Biochemist: How does a small helical binder grip a surface where exposed rings sit among charges and polar loops? It must cover the greasy parts without stranding polar groups away from water. Our target is a glyoxalase/fosfomycin resistance/dioxygenase domain-containing protein from Weeksellaceae.

Target sequence: MITDIIAKLPMRQKELTSDFYKKLGFTVFGNEFDHYLMLQKDDLQLHFFEFKNLVPDENYGQIYIRTTSIENLYNSFIENKVPIHSNGNLAEKPWGQKEFSILDPDNNLITFGETLN

Starting minibinder: MSKLEVLKRKLQQAFHQFLKYFTSKKELTEEELEMLRDLKEELDEVLENGSYSQVRYLYREFHGR

This is the structural model for those sequences.
Amino acid sequence: MITDIIAKLPMRQKELTSDFYKKLGFTVFGNEFDHYLMLQKDDLQLHFFEFKNLVPDENYGQIYIRTTSIENLYNSFIENKVPIHSNGNLAEKPWGQKEFSILDPDNNLITFGETLN
Amino acid sequence: MSKLEVLKRKLQQAFHQFLKYFTSKKELTEEELEMLRDLKEELDEVLENGSYSQVRYLYREFHGR
């Protein structure tokens, strides 16, 4: 039986990534390692591995985060000065999702989505 | 060809593949058609006037679908 799937994304500087995701409501958990970061929000985990020589414009790391009440989440990101991508503002998509997107410090693309009714 | 021009070509190809797949799998409602028209208008604006970041964002959006 499989119990979990956990994304591992690259990061250049652990402190920058940690600070960014704390603004999104993630917390650091587990053992602390210099080259690895483990974040938790609710029952979800997100991990990062160190990649000092990452070129952000060549980073295609991305995750999709499902949420409820996406409008409230979007507004809270605006209020907390989390930069929304200029082409990633909240919008309904023809694939049946309402979505918005952000870039983290290493250009990992984080898309939030809620199913349209 | 510049880095930006290469990426614009990749974006056009990704959008064509997305559109071909999306339209071949179901009948579209008027609402879905309007959403596709809005996406096409955004695509055309970004292809004409978009920064590298904007072109890259749309490429990632359609290439991942």

Structural biologist: Every structure and binding outcome here is predicted by a model, not measured. Substitutions are always in the binder, and the partners they touch belong to the target. Each design is built on the reference, the best so far, and replaces it only by improving on it.

Biochemist: Take E42→D/Y52→F/S53→T. E42 hydrogen-bonds to target N87, Y52 rests on D57, and S53 grazes H85.

Structural biologist: Predicted affinity decreases, and the model cannot place the binder reliably. The shorter aspartate might fall short of N87, but no single substitution can be blamed.

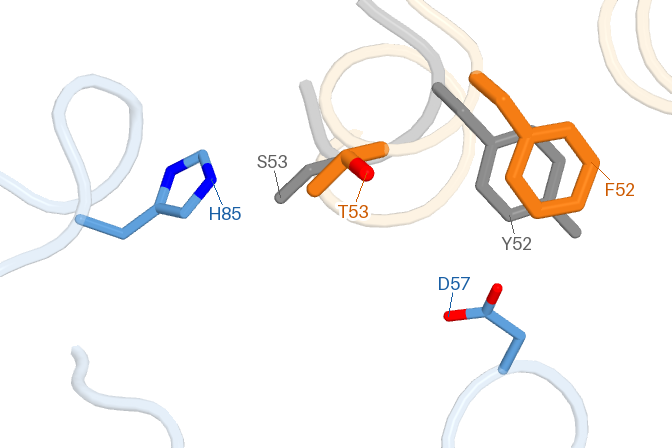
Y52→F/S53→T near target D57 and H85, with old side chains gray, new ones orange and target residues blue. Dashes in these pictures mark polar contacts in a single prediction; only those that persist from model to model count as bonds in the text.

Biochemist: What about F18→M/Y57→Q/R65→L? F18 and R65 lie against target W95, and R65 pairs with E99. Y57 covers H85, N87, G88 and L109 and hydrogen-bonds to S101.

Structural biologist: This is expected to be a weaker binder, again with an uncertain placement. Removing aromatic rings from separate patches probably costs too much packing.

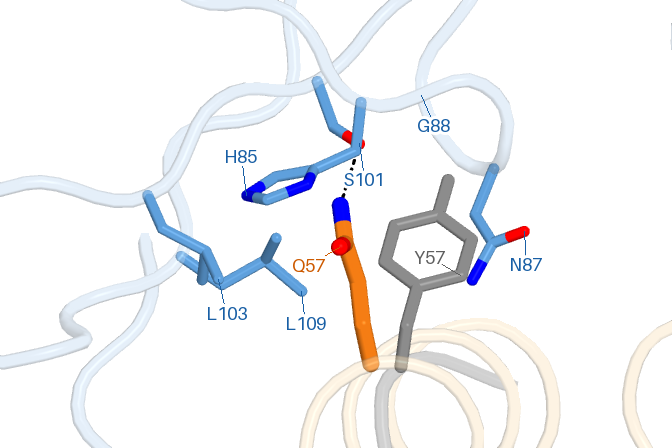
Y57→Q with target H85, N87, G88, S101 and L109.

Biochemist: And L11→A/E31→K/Y57→F? Y57 occupies that same patch, while L11 and E31 have no lasting partners.

Structural biologist: It is predicted to bind better and becomes the reference. F57 keeps the packing without the hydroxyl, K31 forms a salt bridge with target E92, and binder Q54 gains a hydrogen bond to S86. A11 stays out of contact. The charge reversal plausibly helps, though it is not isolated.

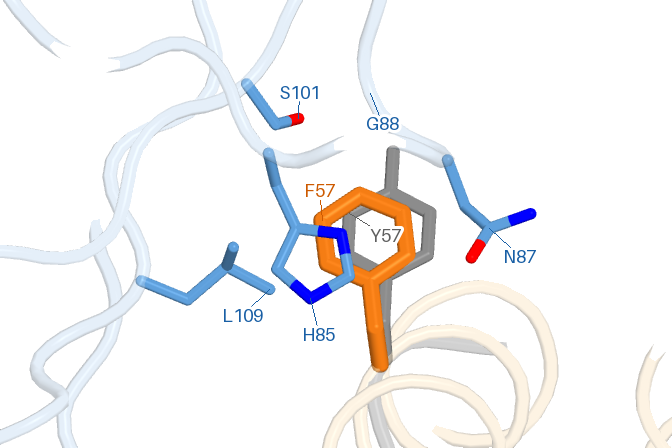
Y57→F with target H85, N87, G88, S101 and L109.

Biochemist: K31→N/V46→H changes the lysine paired with target E92 and a valine skimming N87.

Structural biologist: The pair is computed to be unfavorable. The salt bridge disappears, and although H46 hydrogen-bonds to N87, binder Q54 stops doing so. One hydrogen bond seems merely to replace another, leaving the lost charge pair uncompensated.

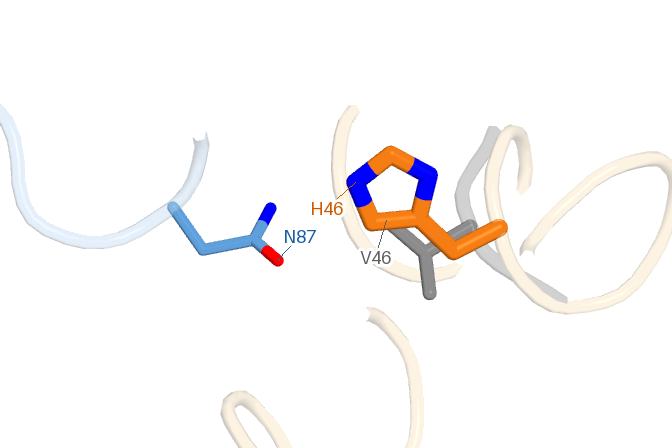
V46→H beside target N87.

Biochemist: In E32→Q/R65→Q, E32 only brushes target P94, while R65 contacts W95 and pairs with E99.

Structural biologist: Predicted affinity increases, and both substitutions carry forward. Q32 hydrogen-bonds to the P94 backbone, probably because an amide can donate to a carbonyl where a carboxylate cannot. Q65 stays against W95, and the E99 salt bridge appears dispensable.

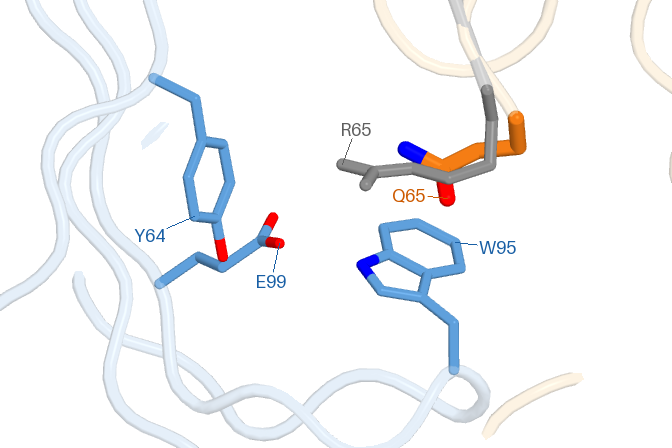
R65→Q near target W95 and E99.

Biochemist: How does L7→E/F57→M fare? L7 has no regular partner, and F57 spans target H85, N87, G88, S101 and L109.

Structural biologist: It is predicted to weaken binding. M57 loses N87 and G88, suggesting that a flexible chain covers this patch less well than a flat ring. E7 grazes target Y60, and binder K3 and K10 gain polar contacts, apparently without compensating.

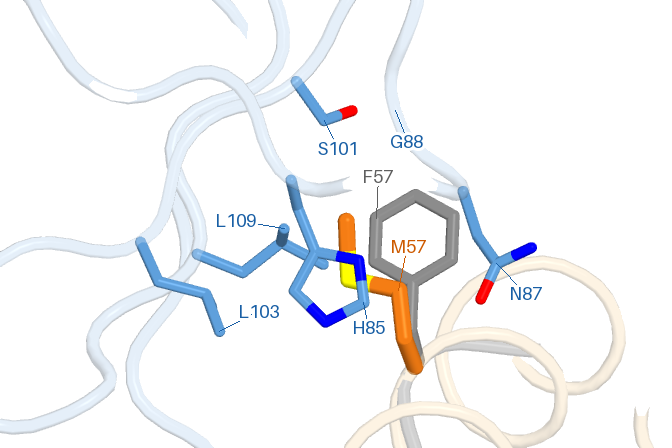
F57→M with target H85, N87, G88, S101 and L109.

Biochemist: Consider Q32→Y/V46→S/Q54→T. Q32 bonds to the target's P94 backbone, V46 skims N87, and Q54 hydrogen-bonds to S86 and N87.

Structural biologist: Predicted affinity decreases sharply. Y32 leans on P94 without the hydrogen bond, S46 loses touch, and T54 only brushes H85 and N87. Glutamine's reach and amide probably matter at both sites.

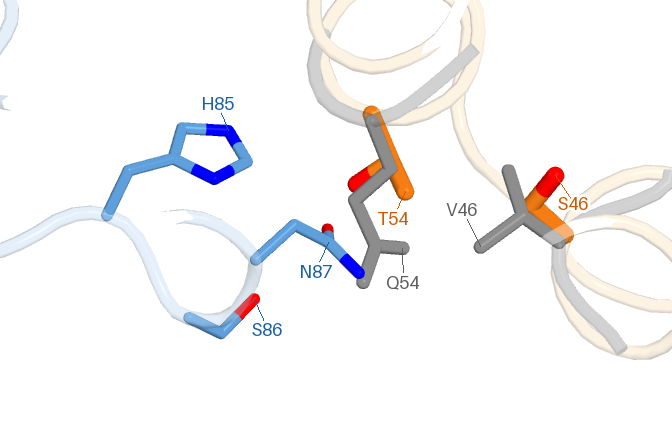
Q54→T/V46→S near target H85, S86 and N87.

Biochemist: What of L7→E/M35→F? L7 lacks a partner, whereas M35 lies across target E92, K93 and P94.

Structural biologist: This is predicted to bind much worse. F35 touches the same residues, but binder K31 loses its salt bridge and Q32 its backbone bond. The rigid ring may displace its neighbors, although E7, again grazing target Y60, could contribute.

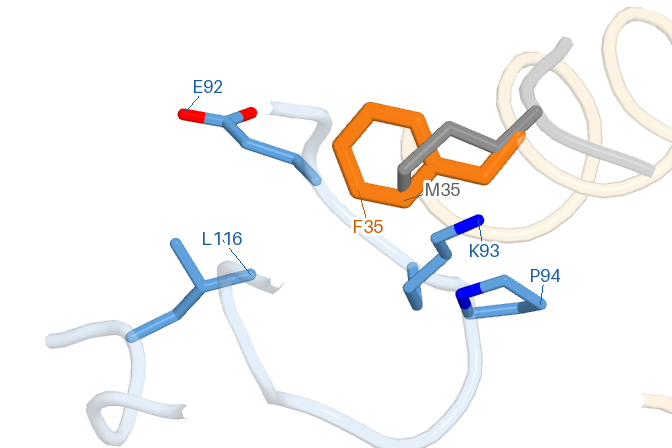
M35→F against target E92, K93 and P94.

Biochemist: Then F22→L/F57→H/E61→V? F22 contacts target P94 and W95, and F57 covers the patch from H85 to L109. E61 touches W95 and pairs with K93, close to the like-charged E99.

Structural biologist: The combination is computed to be strongly unfavorable. L22 loses W95, and V61 keeps it but forfeits the salt bridge. H57 bonds to the N87 backbone yet leaves G88, S101 and L109, so a smaller, polar ring seems a poor fit.

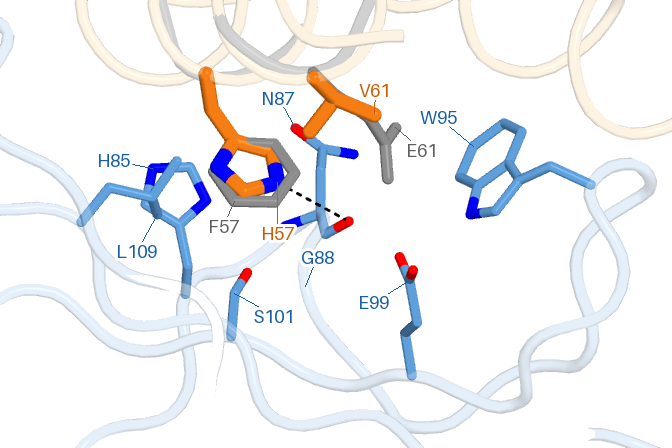
F57→H/E61→V near target H85, N87, W95 and L109.

Biochemist: In M35→Q/E42→L/S53→G, M35 spans target E92 to P94, E42 hydrogen-bonds to N87, and S53 now bonds to H85.

Structural biologist: Expect a far weaker binder. Q35 retains only P94, L42 and G53 keep just glancing contacts, and binder Q54 loses its bond to N87. Dismantling this polar network is a likely cause, alongside thinner packing.

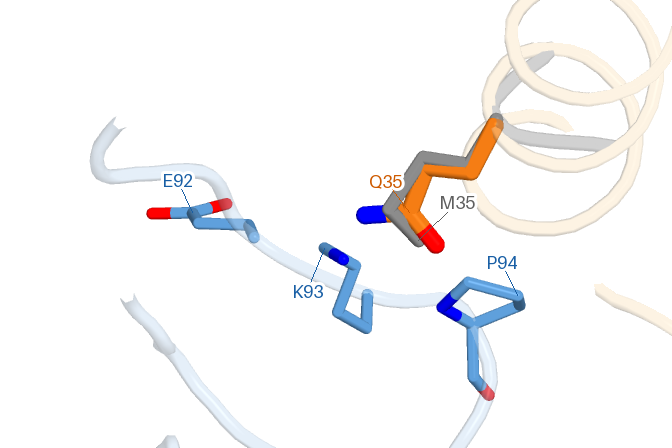
M35→Q beside target E92, K93 and P94.

Biochemist: How about L36→I/R60→M/H63→R? L36 touches target P94, and H63 has no consistent partner. R60 lies against Y60 and L109 and bonds to the G61 and N107 backbones.

Structural biologist: These are predicted to strengthen binding and give a new reference. I36 keeps P94, and R63 brushes Y60 and Q62. M60 contacts target Y60, Q62 and L109, while binder R56 shifts its backbone bond from D57 to N107. Methionine may suit those greasy neighbors, with R56 taking over part of the polar role.

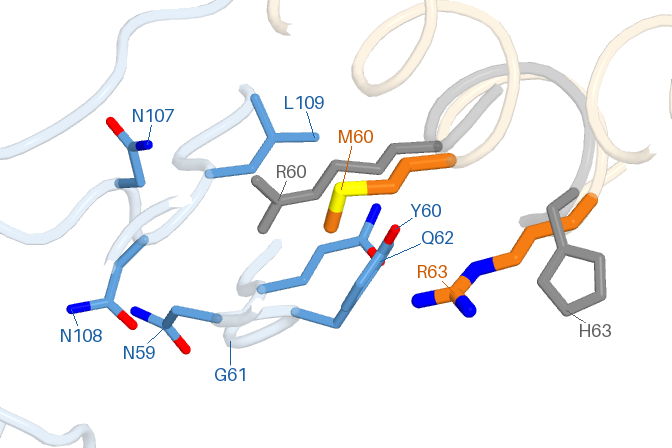
R60→M/H63→R near target Y60, Q62, N107 and L109.

Biochemist: M35→Y/E42→I/S53→L alters the methionine on target E92 to P94 and the hydrogen-bond partners of N87 and H85.

Structural biologist: Predicted affinity decreases greatly. Y35 trades E92 for A91, I42 hardly reaches N87, and L53 lies against N107. Binder Q32 and L39 also lose interactions with P94. Again a ring at 35 may unsettle its neighbors, while nonpolar side chains cannot replace the hydrogen bonds.

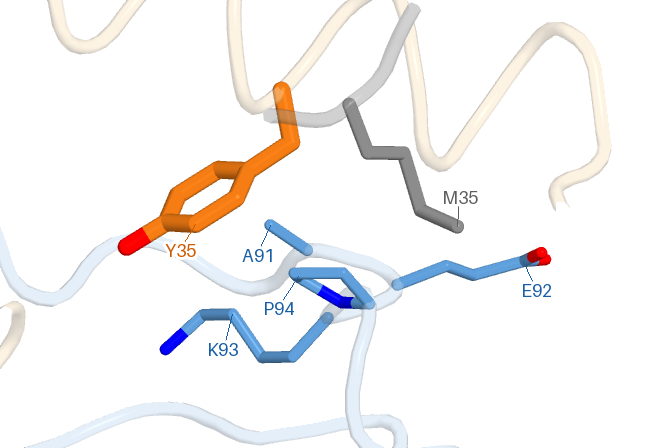
M35→Y near target A91, E92, K93 and P94.

Biochemist: And S53→E/R56→L/E61→Y? S53 bonds to target H85. R56 rests on Y60 and bonds to the N59 and N107 backbones, while E61 pairs with K93 beside W95.

Structural biologist: It is predicted to bind far worse. Y61 keeps W95 and hydrogen-bonds to E99, but the salt bridge goes. E53 only grazes H85, and L56 rests on D57. Losing so many polar anchors probably outweighs the new bond.

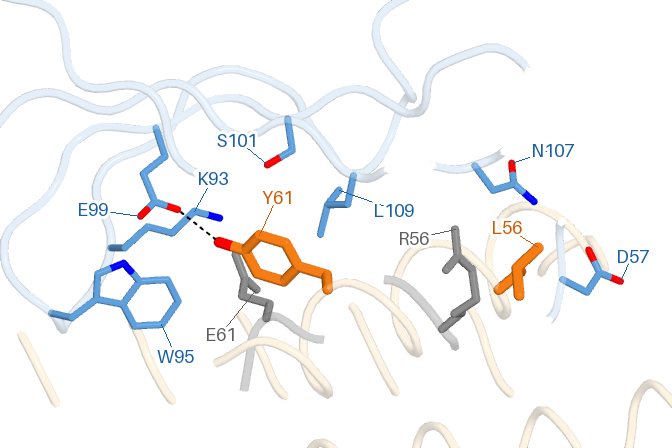
E61→Y/R56→L near target D57, K93, W95 and E99.

Biochemist: What if E61 stays, with S53→N/R56→L replacing those same partners of target H85, N59 and N107?

Structural biologist: That too is computed to be highly unfavorable. N53 makes only faint contacts, L56 touches Y60 without hydrogen bonds, and binder M60 loses L109. Changing these positions together evidently suffices, though their shares remain unknown.

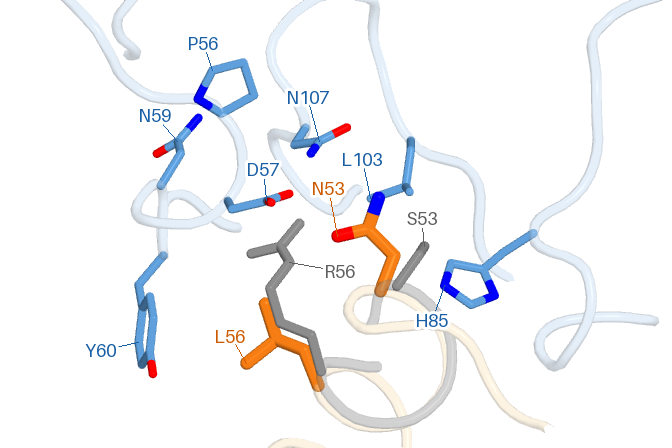
R56→L/S53→N near target N59, Y60, H85 and N107.

Biochemist: Take L7→R/L39→K/V46→R. L39 now sits against target P94 and W95, while L7 skims Y60 and V46 skims N87.

Structural biologist: This is expected to be a much weaker binder, with no trustworthy bound arrangement. Putting a charge against the proline and tryptophan rings is a plausible cause, but there are no contacts to confirm it.

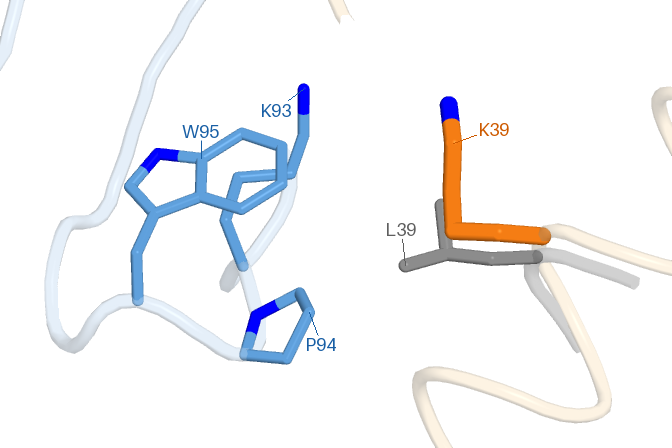
L39→K near target K93, P94 and W95.

Biochemist: What does F22→N/R56→K do? F22 lies on target P94 and W95, and R56 bonds to the N59 and N107 backbones.

Structural biologist: Predicted affinity is essentially unchanged, so the reference stands. N22 leaves the interface, while K56 keeps target Y60 and bonds to the P56, D57 and N59 backbones. Lysine seems able to serve as the donor, and either F22 contributes little or its loss is offset.

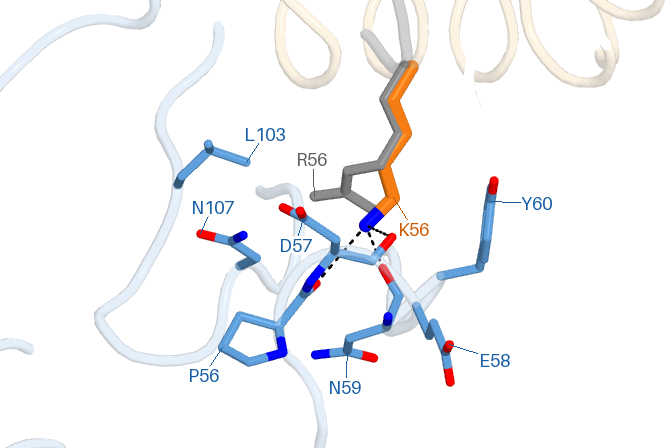
R56→K near target P56, D57, N59 and N107.

Biochemist: And F18→I/R56→K, with the same arginine replaced and F18 starting against target W95?

Structural biologist: It is predicted to bind worse. K56 makes the same contacts as before, but I18 scarcely reaches W95, and binder S53 and Q54 lose bonds to H85 and S86. Since both designs share K56, F18 appears harder to replace than F22.

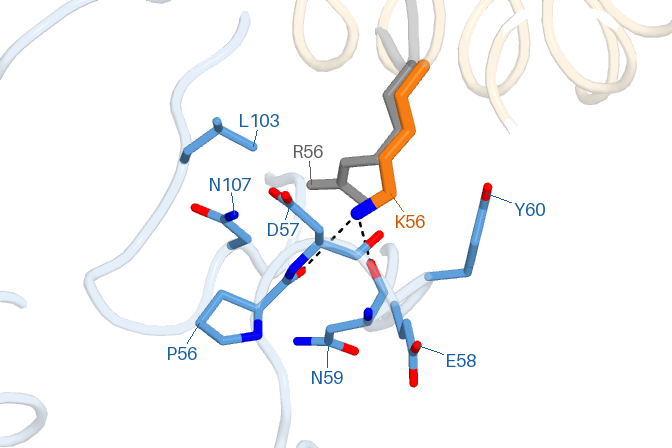
R56→K with target P56, D57, N59 and Y60.

Biochemist: Which design comes out best overall?

Structural biologist: The one carrying L11→A/E31→K/E32→Q/L36→I/Y57→F/R60→M/H63→R/R65→Q. It is predicted to bind far better than the start, with a confidently modelled interface.

Final sequence: MSKLEVLKRKAQQAFHQFLKYFTSKKELTEKQLEMIRDLKEELDEVLENGSYSQVRFLYMEFRGQ

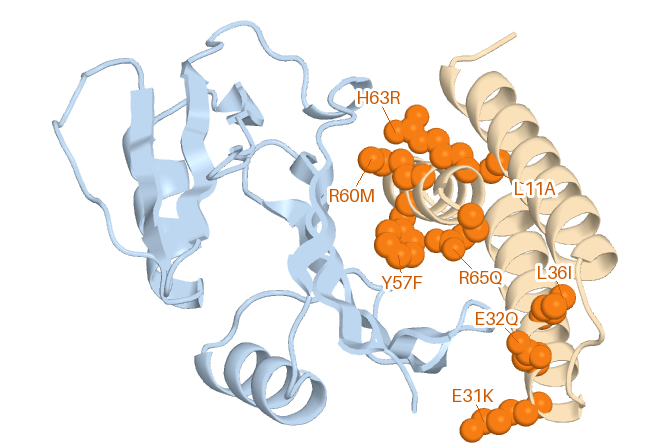
The whole final complex, with the target pale blue, the binder pale orange and side chains differing from the start as orange spheres.

Biochemist: So what does this target want?

Structural biologist: The predictions favor nonpolar cover for target P94 and W95, from binder F18, flexible M35 and aliphatic residues at 36 and 39. Around that, they favor K31 and E61 pairing with target E92 and K93, and Q32 donating to the backbone.

Across the site, they favor phenylalanine at binder position 57, methionine at 60, and a long, positive donor at 56. Binder E42, S53 and Q54 supply hydrogen bonds to the target loop from H85 to N87.

They disfavor rings at 35, charge at 39, leucine at 56, smaller or polar replacements for F57, and stripping that loop of its partners. Because the substitutions come in groups, each preference remains an inference.